# Substitutions in a nanobody modelled against an Immunity protein 45 domain-containing protein

The target was an Immunity protein 45 domain-containing protein, possibly just one domain of it: MVKLIDFKENNICRGMVLRCKGKYPYEAIVDFLVCETPDSGAKTFQLIVISGFKAGAKYYQFPEESLPKDRSRYGLSTYWLRDNWYKYGYIDCPLEDVYIYESQVPTKFEL

The starting binder was a nanobody (VHH), numbered sequentially along its chain: EVQLVESGGGLVQAGGSLRLSCAASGFTSNNWRATWYRQAPGKEREWVAAINERSATRYADSVKGRFTISRDNSKNTVYLQMNSLKPEDTAVYYCNVLLWDSGGRLSEYWGQGTQVTVSS

Predicted complex (target, then binder):
Amino acid sequence: MVKLIDFKENNICRGMVLRCKGKYPYEAIVDFLVCETPDSGAKTFQLIVISGFKAGAKYYQFPEESLPKDRSRYGLSTYWLRDNWYKYGYIDCPLEDVYIYESQVPTKFEL
Amino acid sequence: EVQLVESGGGLVQAGGSLRLSCAASGFTSNNWRATWYRQAPGKEREWVAAINERSATRYADSVKGRFTISRDNSKNTVYLQMNSLKPEDTAVYYCNVLLWDSGGRLSEYWGQGTQVTVSS
Repeated sequence: MVKLIDFKENNICRGMVLRCKGKYPYEAIVDFLVCETPDSGAKTFQLIVISGFKAGAKYYQFPEESLPKDRSRYGLSTYWLRDNWYKYGYIDCPLEDVYIYESQVPTKFEL
Repeated sequence: EVQLVESGGGLVQAGGSLRLSCAASGFTSNNWRATWYRQAPGKEREWVAAINERSATRYADSVKGRFTISRDNSKNTVYLQMNSLKPEDTAVYYCNVLLWDSGGRLSEYWGQGTQVTVSS
């Protein structure tokens, strides 16, 4: 898990997670999963809360400008997200406090 | 139809104050964000201050401590209080509003701009 400001990849792919310091209505930590938007006019990405009591709640979609200039759908442009966090991000958490990691699925079935 | 109307610009001496307003109409949700931008002649547009739907705020370094963004949800209006104005604050100031619907779909709106001129 690294700080978003230190993330070296050009894209933040779907399935990656942004970990933020949370404020009400979230817990002290809030995790946002990067997801493709549903079938709609704008085919971009959005965040979904995956932590705490609000897990499963939709967050806001990003504009088409958030995509790489080659119009690929691999993920958000990392540079765009950093530059535009103040406007489109979870701004209750400062950019310098945002962490990024890959979503992890258990590798073994356990009850 | 969503419309944004900026007001409050004008001529002011350095060290003075102005209060910009951006009144939004055409929607009733409080689920919106606003950003003030400015553009000086021959320069690129730059963001100045932003406020989210829960009134969390962010400021560009050049205006921290001098400018305050606020909102009044009952009037769908965002304000920019500008204190200790400097000649380098001279620009056209633009209001930008992001509005998300119940499904999370994004719309973006711009005002026409209001001129702020700070004389030395």

All structures, and all verdicts on whether binding rose, fell or held steady, came from computation rather than measurement.

## 1. N31S, T35I, A50L and E53K

With N31S and T35I in CDR1 and A50L and E53K in CDR2, the mutant was a poorer predicted binder than the starting design. The larger I35 and L50 gained packing against target K87, and L50 also reached target I91. However, S31 gave up asparagine's hydrogen bond and packing with target Y60, while K53 kept only the hydrogen bond to it. The losses at Y60 may have outweighed the gains.

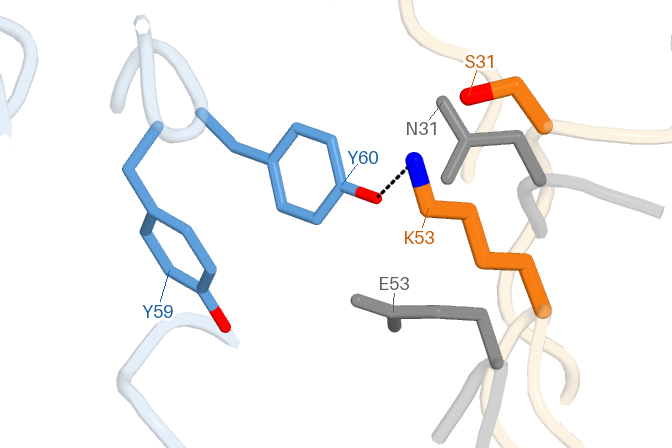
E53K and N31S near target Y59 and Y60, with old side chains in gray, new ones in orange and target residues in blue. These views use one predicted model apiece and draw its polar contacts as dashes; the discussion ignores those that don't recur across predictions.

## 2. T35W

T35W in CDR1 gave a better predicted binder and became the current lead. Threonine had only grazed target Y86 and K87, whereas tryptophan packed against K87, and binder R33 gained packing on target I91. Much of a lysine side chain is hydrocarbon, so covering it with a nonpolar group plausibly helped.

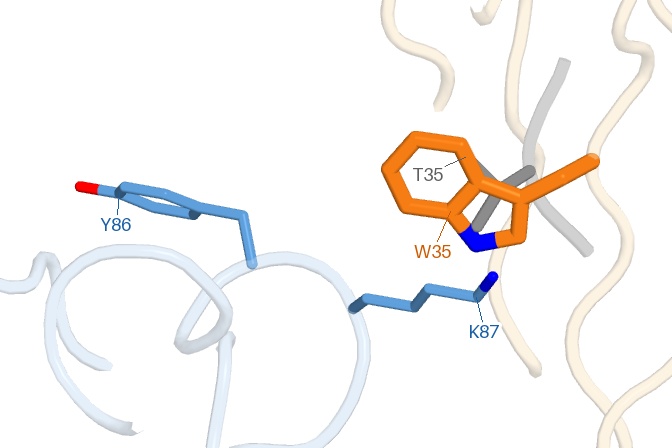
T35W beside target Y86 and K87.

## 3. L106Y

The CDR3 substitution L106Y made a far poorer predicted binder than the current lead. Leucine had lain against target Q61, P63 and Y88, with a backbone hydrogen bond to Q61; tyrosine retained only Y88. Binder W100 also lost its hydrogen bond to the target Q61 backbone, and binder R105 its salt bridge to target D39. In these surroundings, the larger ring seemed to unsettle the loop.

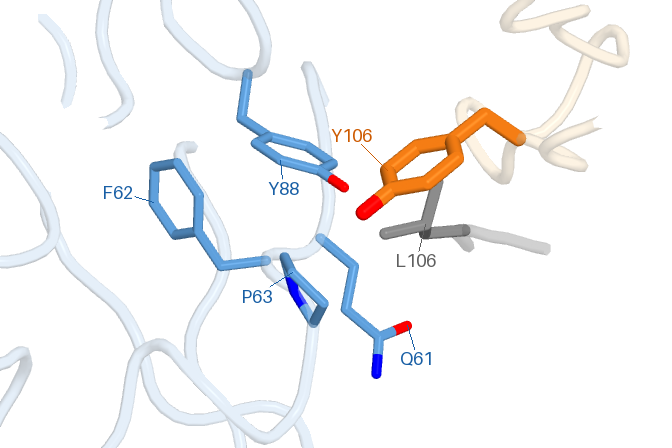
L106Y with target Q61, F62, P63 and Y88.

## 4. N96D

Carrying N96D in CDR3, the mutant was a much poorer predicted binder. A hydrogen bond to target K87 became a salt bridge, but binder N31 lost hold of target Y60, and binder R105 of target D39. An enclosed carboxylate can cost more in lost hydration than its salt bridge repays, which may have happened here.

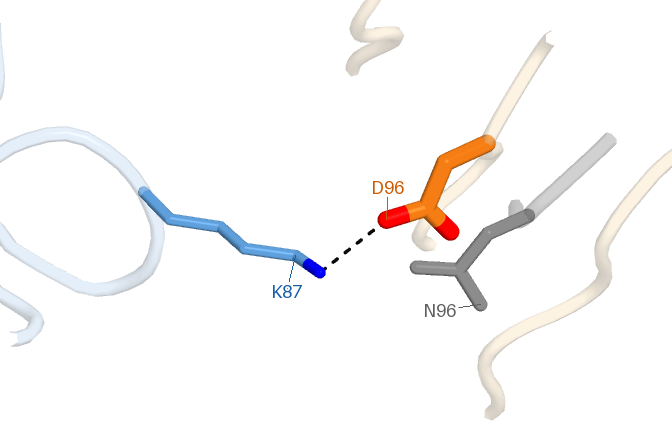
N96D beside target K87.

## 5. G103S and L106Y

Pairing G103S with L106Y in CDR3 produced a far poorer predicted binder, with no reliable pose. In the current lead, the G103 backbone hydrogen-bonded to target Q46, and L106 lay against target Q61, P63 and Y88. Since L106Y alone had already done badly, this said little about serine.

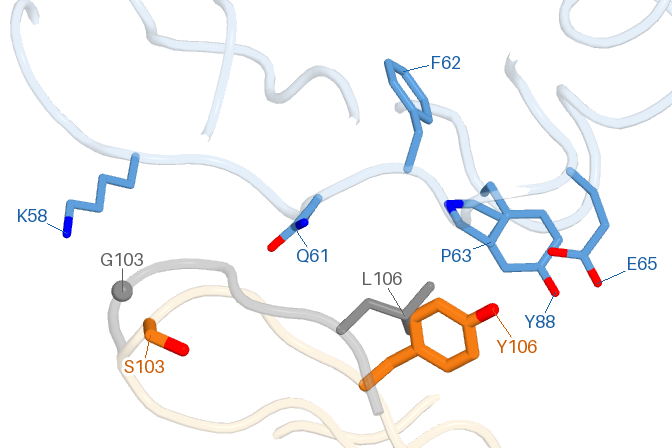
L106Y and G103S with target K58, Q61, F62, P63, E65 and Y88.

## 6. N52S, R54G, G103S and E108D

A much poorer predicted binder resulted from N52S and R54G in CDR2 with G103S and E108D in CDR3. S52 kept the packing on target I91 and added a hydrogen bond to target D92. However, G54 lost arginine's salt bridge to D92, S103 lost the backbone bond to target Q46, and the shorter D108 lost the salt bridge to target K87. These polar losses probably added up, though none was isolated.

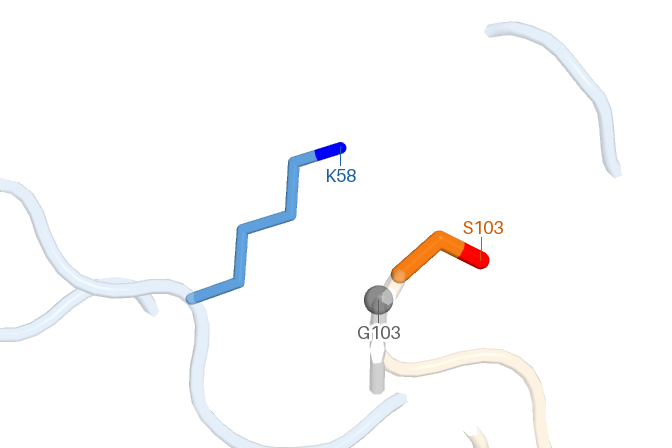
G103S near target K58.

## 7. L98D

L98D in CDR3 left the nanobody a far poorer predicted binder, and it could not be placed with confidence. Leucine had packed against target K87 and Y88. Aspartate presumably put a charge where nonpolar cover was needed, despite the nearby lysine.

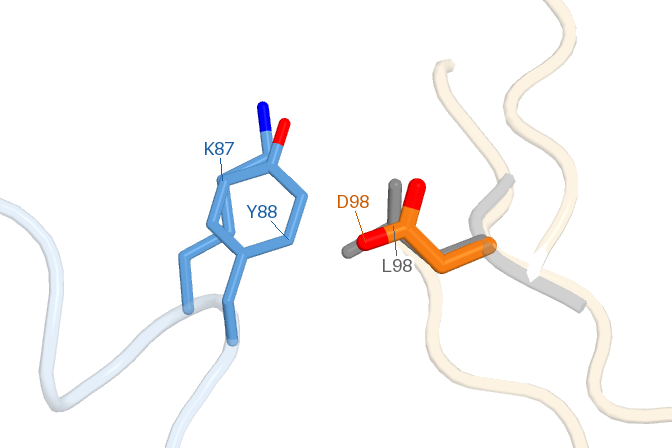
L98D with target K87 and Y88, the mutant superposed on the earlier design's pose.

## 8. W100I

The W100I mutant, altered in CDR3, was also a much poorer predicted binder and lacked a dependable pose. Tryptophan had packed against target Y60 and Y88 and hydrogen-bonded to the target Q61 backbone. A short, branched side chain probably could not replace its flat aromatic face.

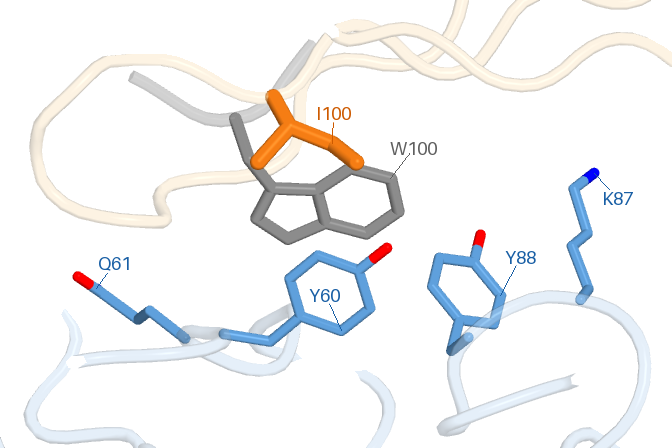
W100I with target Y60, Q61, K87 and Y88.

## 9. R33V, R58V, L98W and R105H

Together, R33V in CDR1, R58V in CDR2, and L98W and R105H in CDR3 gave a far poorer predicted binder whose placement was uncertain. Binder R33 had hydrogen-bonded to target Y59 and the backbone of K87 and G89, binder R58 had packed on target Y86, and binder R105 had paired with target D39. Removing these arginines, or crowding the leucine's place against target K87 and Y88, could each have contributed.

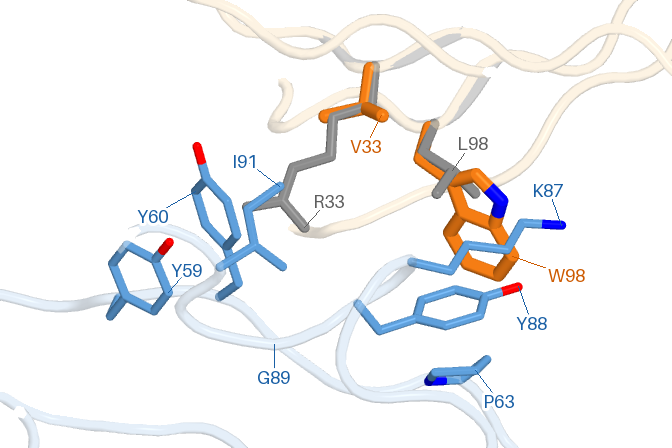
R33V and L98W with target Y59, Y60, P63, K87, Y88, G89 and I91, the mutant overlaid on the earlier design's pose.

## 10. W35V and W100Y

W35V in CDR1 and W100Y in CDR3 yielded a better predicted binder, which became the current lead. Valine packed against target Y86 as well as K87. Binder A50 and the framework residues Y37 and W47 also gained contact with Y86, suggesting that the smaller side chain let this face settle closer.

Y100 kept a ring against target Y60 but gave up tryptophan's contacts with target Y88 and Q61, and binder R54 lost its salt bridge to target D92. The pair evidently absorbed these losses, although neither substitution could be credited alone.

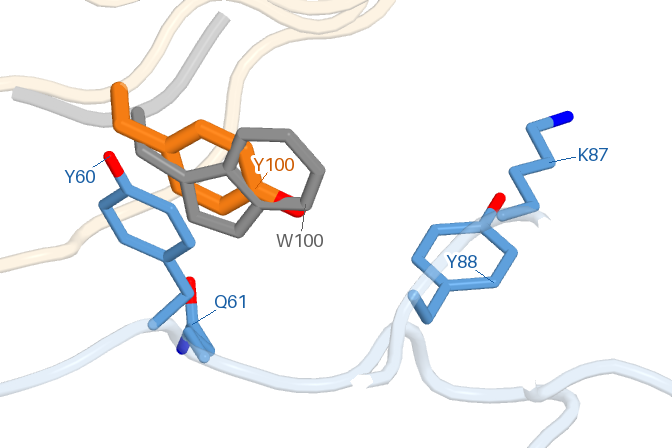
W100Y with target Y60, Q61, K87 and Y88.

## 11. A56S

With A56S in CDR2, the mutant was about as good a predicted binder as the current lead, which was retained. Alanine had packed against target I91 and D92. Serine added a hydrogen bond to D92 but lost I91, apparently an even trade.

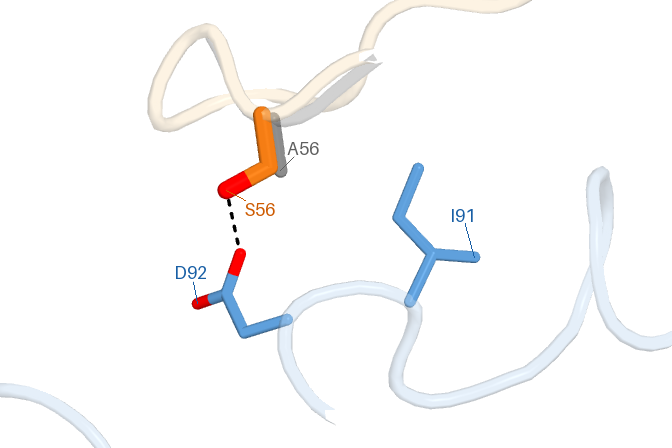
A56S beside target I91 and D92.

## 12. R54A and G103S

R54A in CDR2 with G103S in CDR3 made a comparable predicted binder and was not carried forward. Alanine lost arginine's contacts with target Y24 and P25, while serine preserved the backbone hydrogen bond to target Q46. The Y24 and P25 contacts therefore seemed dispensable, and serine tolerable.

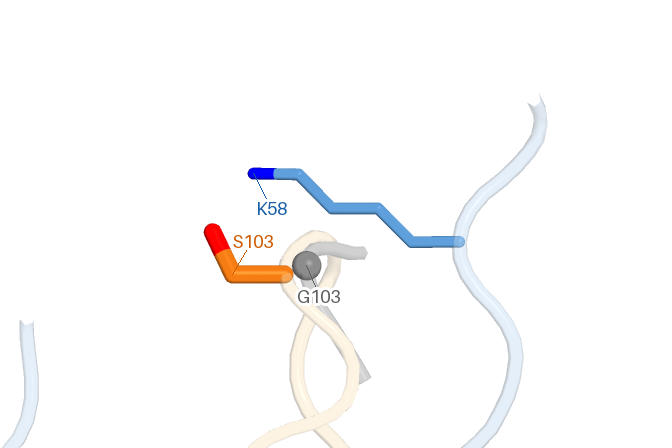
G103S near target K58.

## 13. N96D and Y100W

Combining N96D and Y100W in CDR3 gave a poorer predicted binder. D96 again formed a salt bridge with target K87, and W100 recovered the contacts with target Y88 and Q61. Yet binder G103 and G104 lost their backbone hydrogen bonds to target Q46 and Q61, respectively. The local gains may have come at the expense of the loop's overall fit.

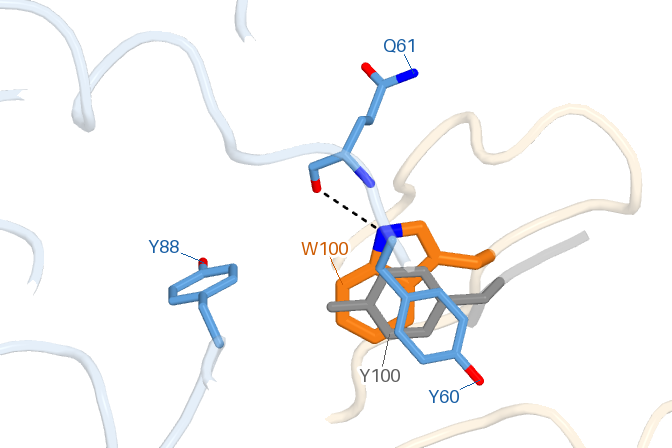
Y100W with target Y60, Q61 and Y88.

## 14. E53W and R54Y

The CDR2 substitutions E53W and R54Y made a far poorer predicted binder, for which no trustworthy pose emerged. E53 had packed against and hydrogen-bonded to target Y60, and R54 had rested on target Y24 and P25. Because alanine had been tolerated at 54, the loss of glutamate or the bulk of adjacent rings seemed likelier causes than the loss of arginine.

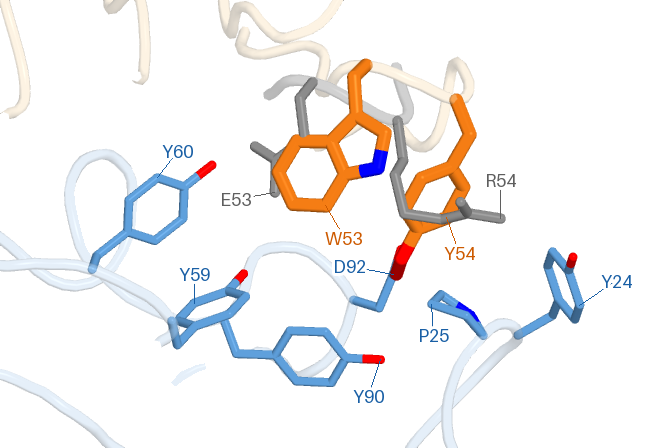
R54Y and E53W with target Y24, P25, Y59, Y60, Y90 and D92.

## 15. R33I, Y100F, G103S and L106Y

The mutant with R33I in CDR1 and Y100F, G103S and L106Y in CDR3 was a better predicted binder and took over as the current lead. I33 exchanged arginine's hydrogen bonds for nonpolar packing against target Y60 and K87, and F100 stayed on Y60. The S103 backbone bonded to target Q61 as well as Q46. Y106 gave up target Q61 and P63 but added a hydrogen bond to its packing on target Y88.

Elsewhere, binder N31 left target Y60, while binder R54 gained a hydrogen bond to target Y59, packing on Y90 and a salt bridge to D92. L106Y had been harmful alone, so its effect apparently depended on its surroundings, perhaps including the smaller ring now at 100.

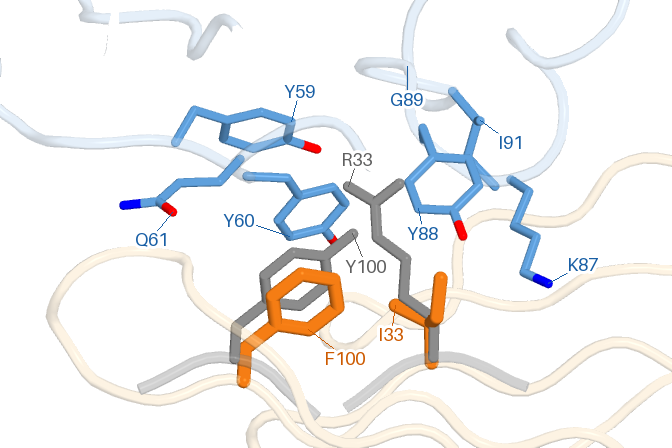
R33I and Y100F with target Y59, Y60, Q61, K87, Y88, G89 and I91.

## 16. R54G and F100W

A poorer predicted binder came from R54G in CDR2 with F100W in CDR3. Glycine abandoned arginine's contacts with target Y59, Y90 and D92. Tryptophan still packed on target Y60, but binder I33 lost that contact and binder Y106 lost its hydrogen bond to target Y88. Either the missing arginine or the larger ring could have been responsible.

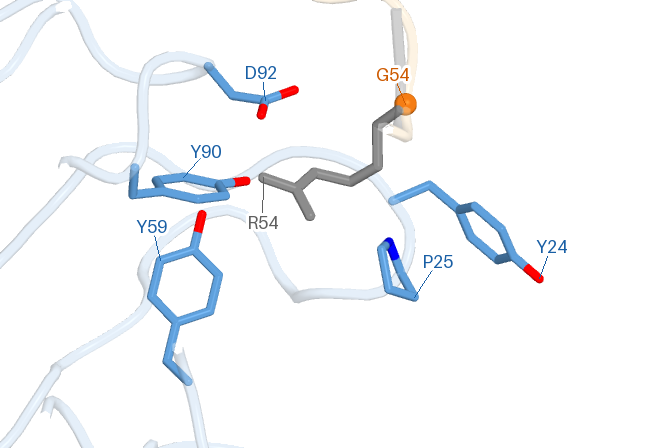
R54G with target Y24, P25, Y59, Y90 and D92.

## 17. R54L, L98Q, S103P and Y106F

With R54L in CDR2 and L98Q, S103P and Y106F in CDR3, the nanobody was a much poorer predicted binder and had no convincing pose. L54 could not form a salt bridge to target D92, and Q98 brought a polar group to the site on target K87 and Y88. P103 restricted a backbone that had bonded to target Q46 and Q61, and F106 lacked tyrosine's hydroxyl. Their separate effects remained unknown.

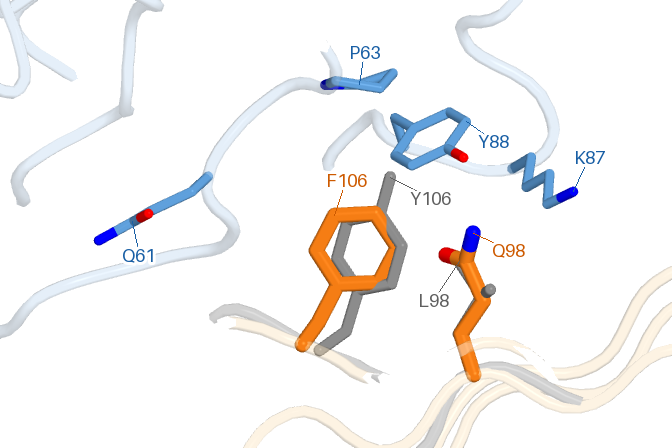
Y106F and L98Q with target Q61, P63, K87 and Y88, the mutant superposed on the earlier design's pose.

## 18. Y106P

Y106P in CDR3 gave a roughly equivalent predicted binder, so the current lead stayed. Tyrosine had packed against and hydrogen-bonded to target Y88, whereas proline only brushed Q61 and Y88, and binder I33 lost its packing on target Y60. The contacts did not explain why these losses cost so little.

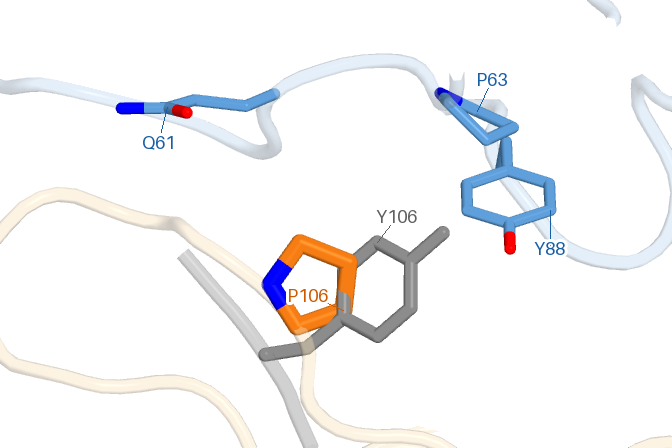
Y106P with target Q61, P63 and Y88.

## 19. N52S, R54G, F100W and Y106L

N52S and R54G in CDR2, joined by F100W and Y106L in CDR3, produced a far poorer predicted binder with an unresolved pose. The mutant repeated the unfavorable pair from mutant 16. It also shortened N52, which had contacted target I91 and D92, and removed the tyrosine bonded to target Y88. Disturbing both loops may have compounded the damage.

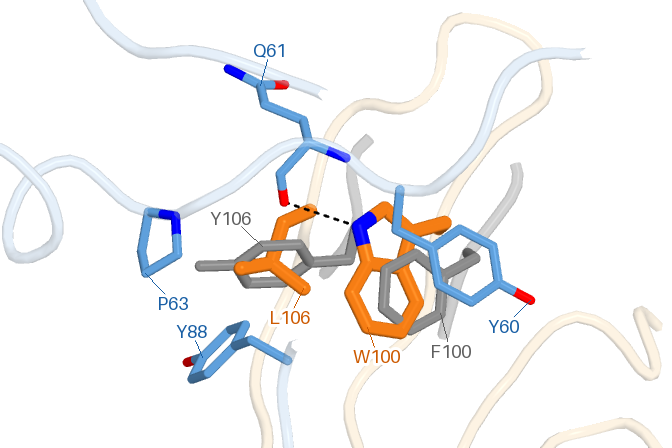
Y106L and F100W with target Y60, Q61, P63 and Y88.

## The final design and what the predictions favor

Mutant 15 was the best design overall. It differed from the start by R33I, T35V, W100F, G103S and L106Y, and was a far better predicted binder with a confidently modelled interface.

Its sequence was: EVQLVESGGGLVQAGGSLRLSCAASGFTSNNWIAVWYRQAPGKEREWVAAINERSATRYADSVKGRFTISRDNSKNTVYLQMNSLKPEDTAVYYCNVLLFDSSGRYSEYWGQGTQVTVSS

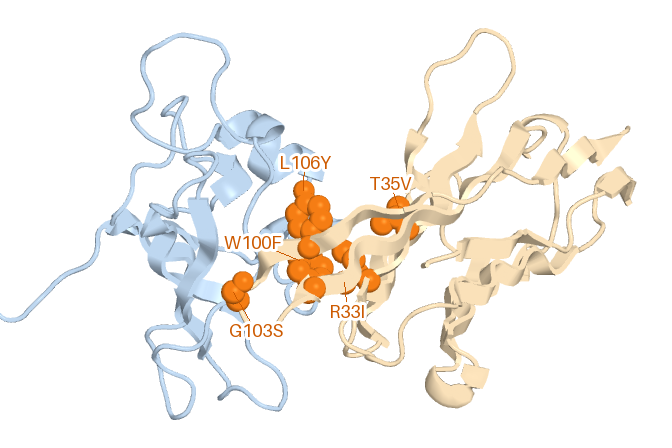
The whole final complex, with the target in pale blue, the binder in pale orange and side chains that differ from the start as orange spheres.

The predictions favored nonpolar cover over target Y86, K87 and Y88, supplied by binder I33, V35, W47, A50 and L98. Binder Y37, N96 and E108 provided polar partners for K87. Target Y60 was best served by an aromatic ring at binder position 100, phenylalanine in the best design, flanked by I33 and E53.

Around this core, the favored design had CDR3 backbone hydrogen bonds from positions 103 and 104 to target Q46 and Q61. Binder N52, R54, A56 and R58 covered target I91 and D92 with a mix of packing and polar contacts. Positions 54 and 106 depended on context, and position 56 accepted either alanine or serine.

The predictions argued against aspartate at binder position 96 or 98, isoleucine at 100, and paired bulky rings at 53 and 54. An added salt bridge or hydrogen bond was not enough by itself: this target appeared to favor side chains that fitted its tyrosine-rich surface while leaving neighboring contacts in place.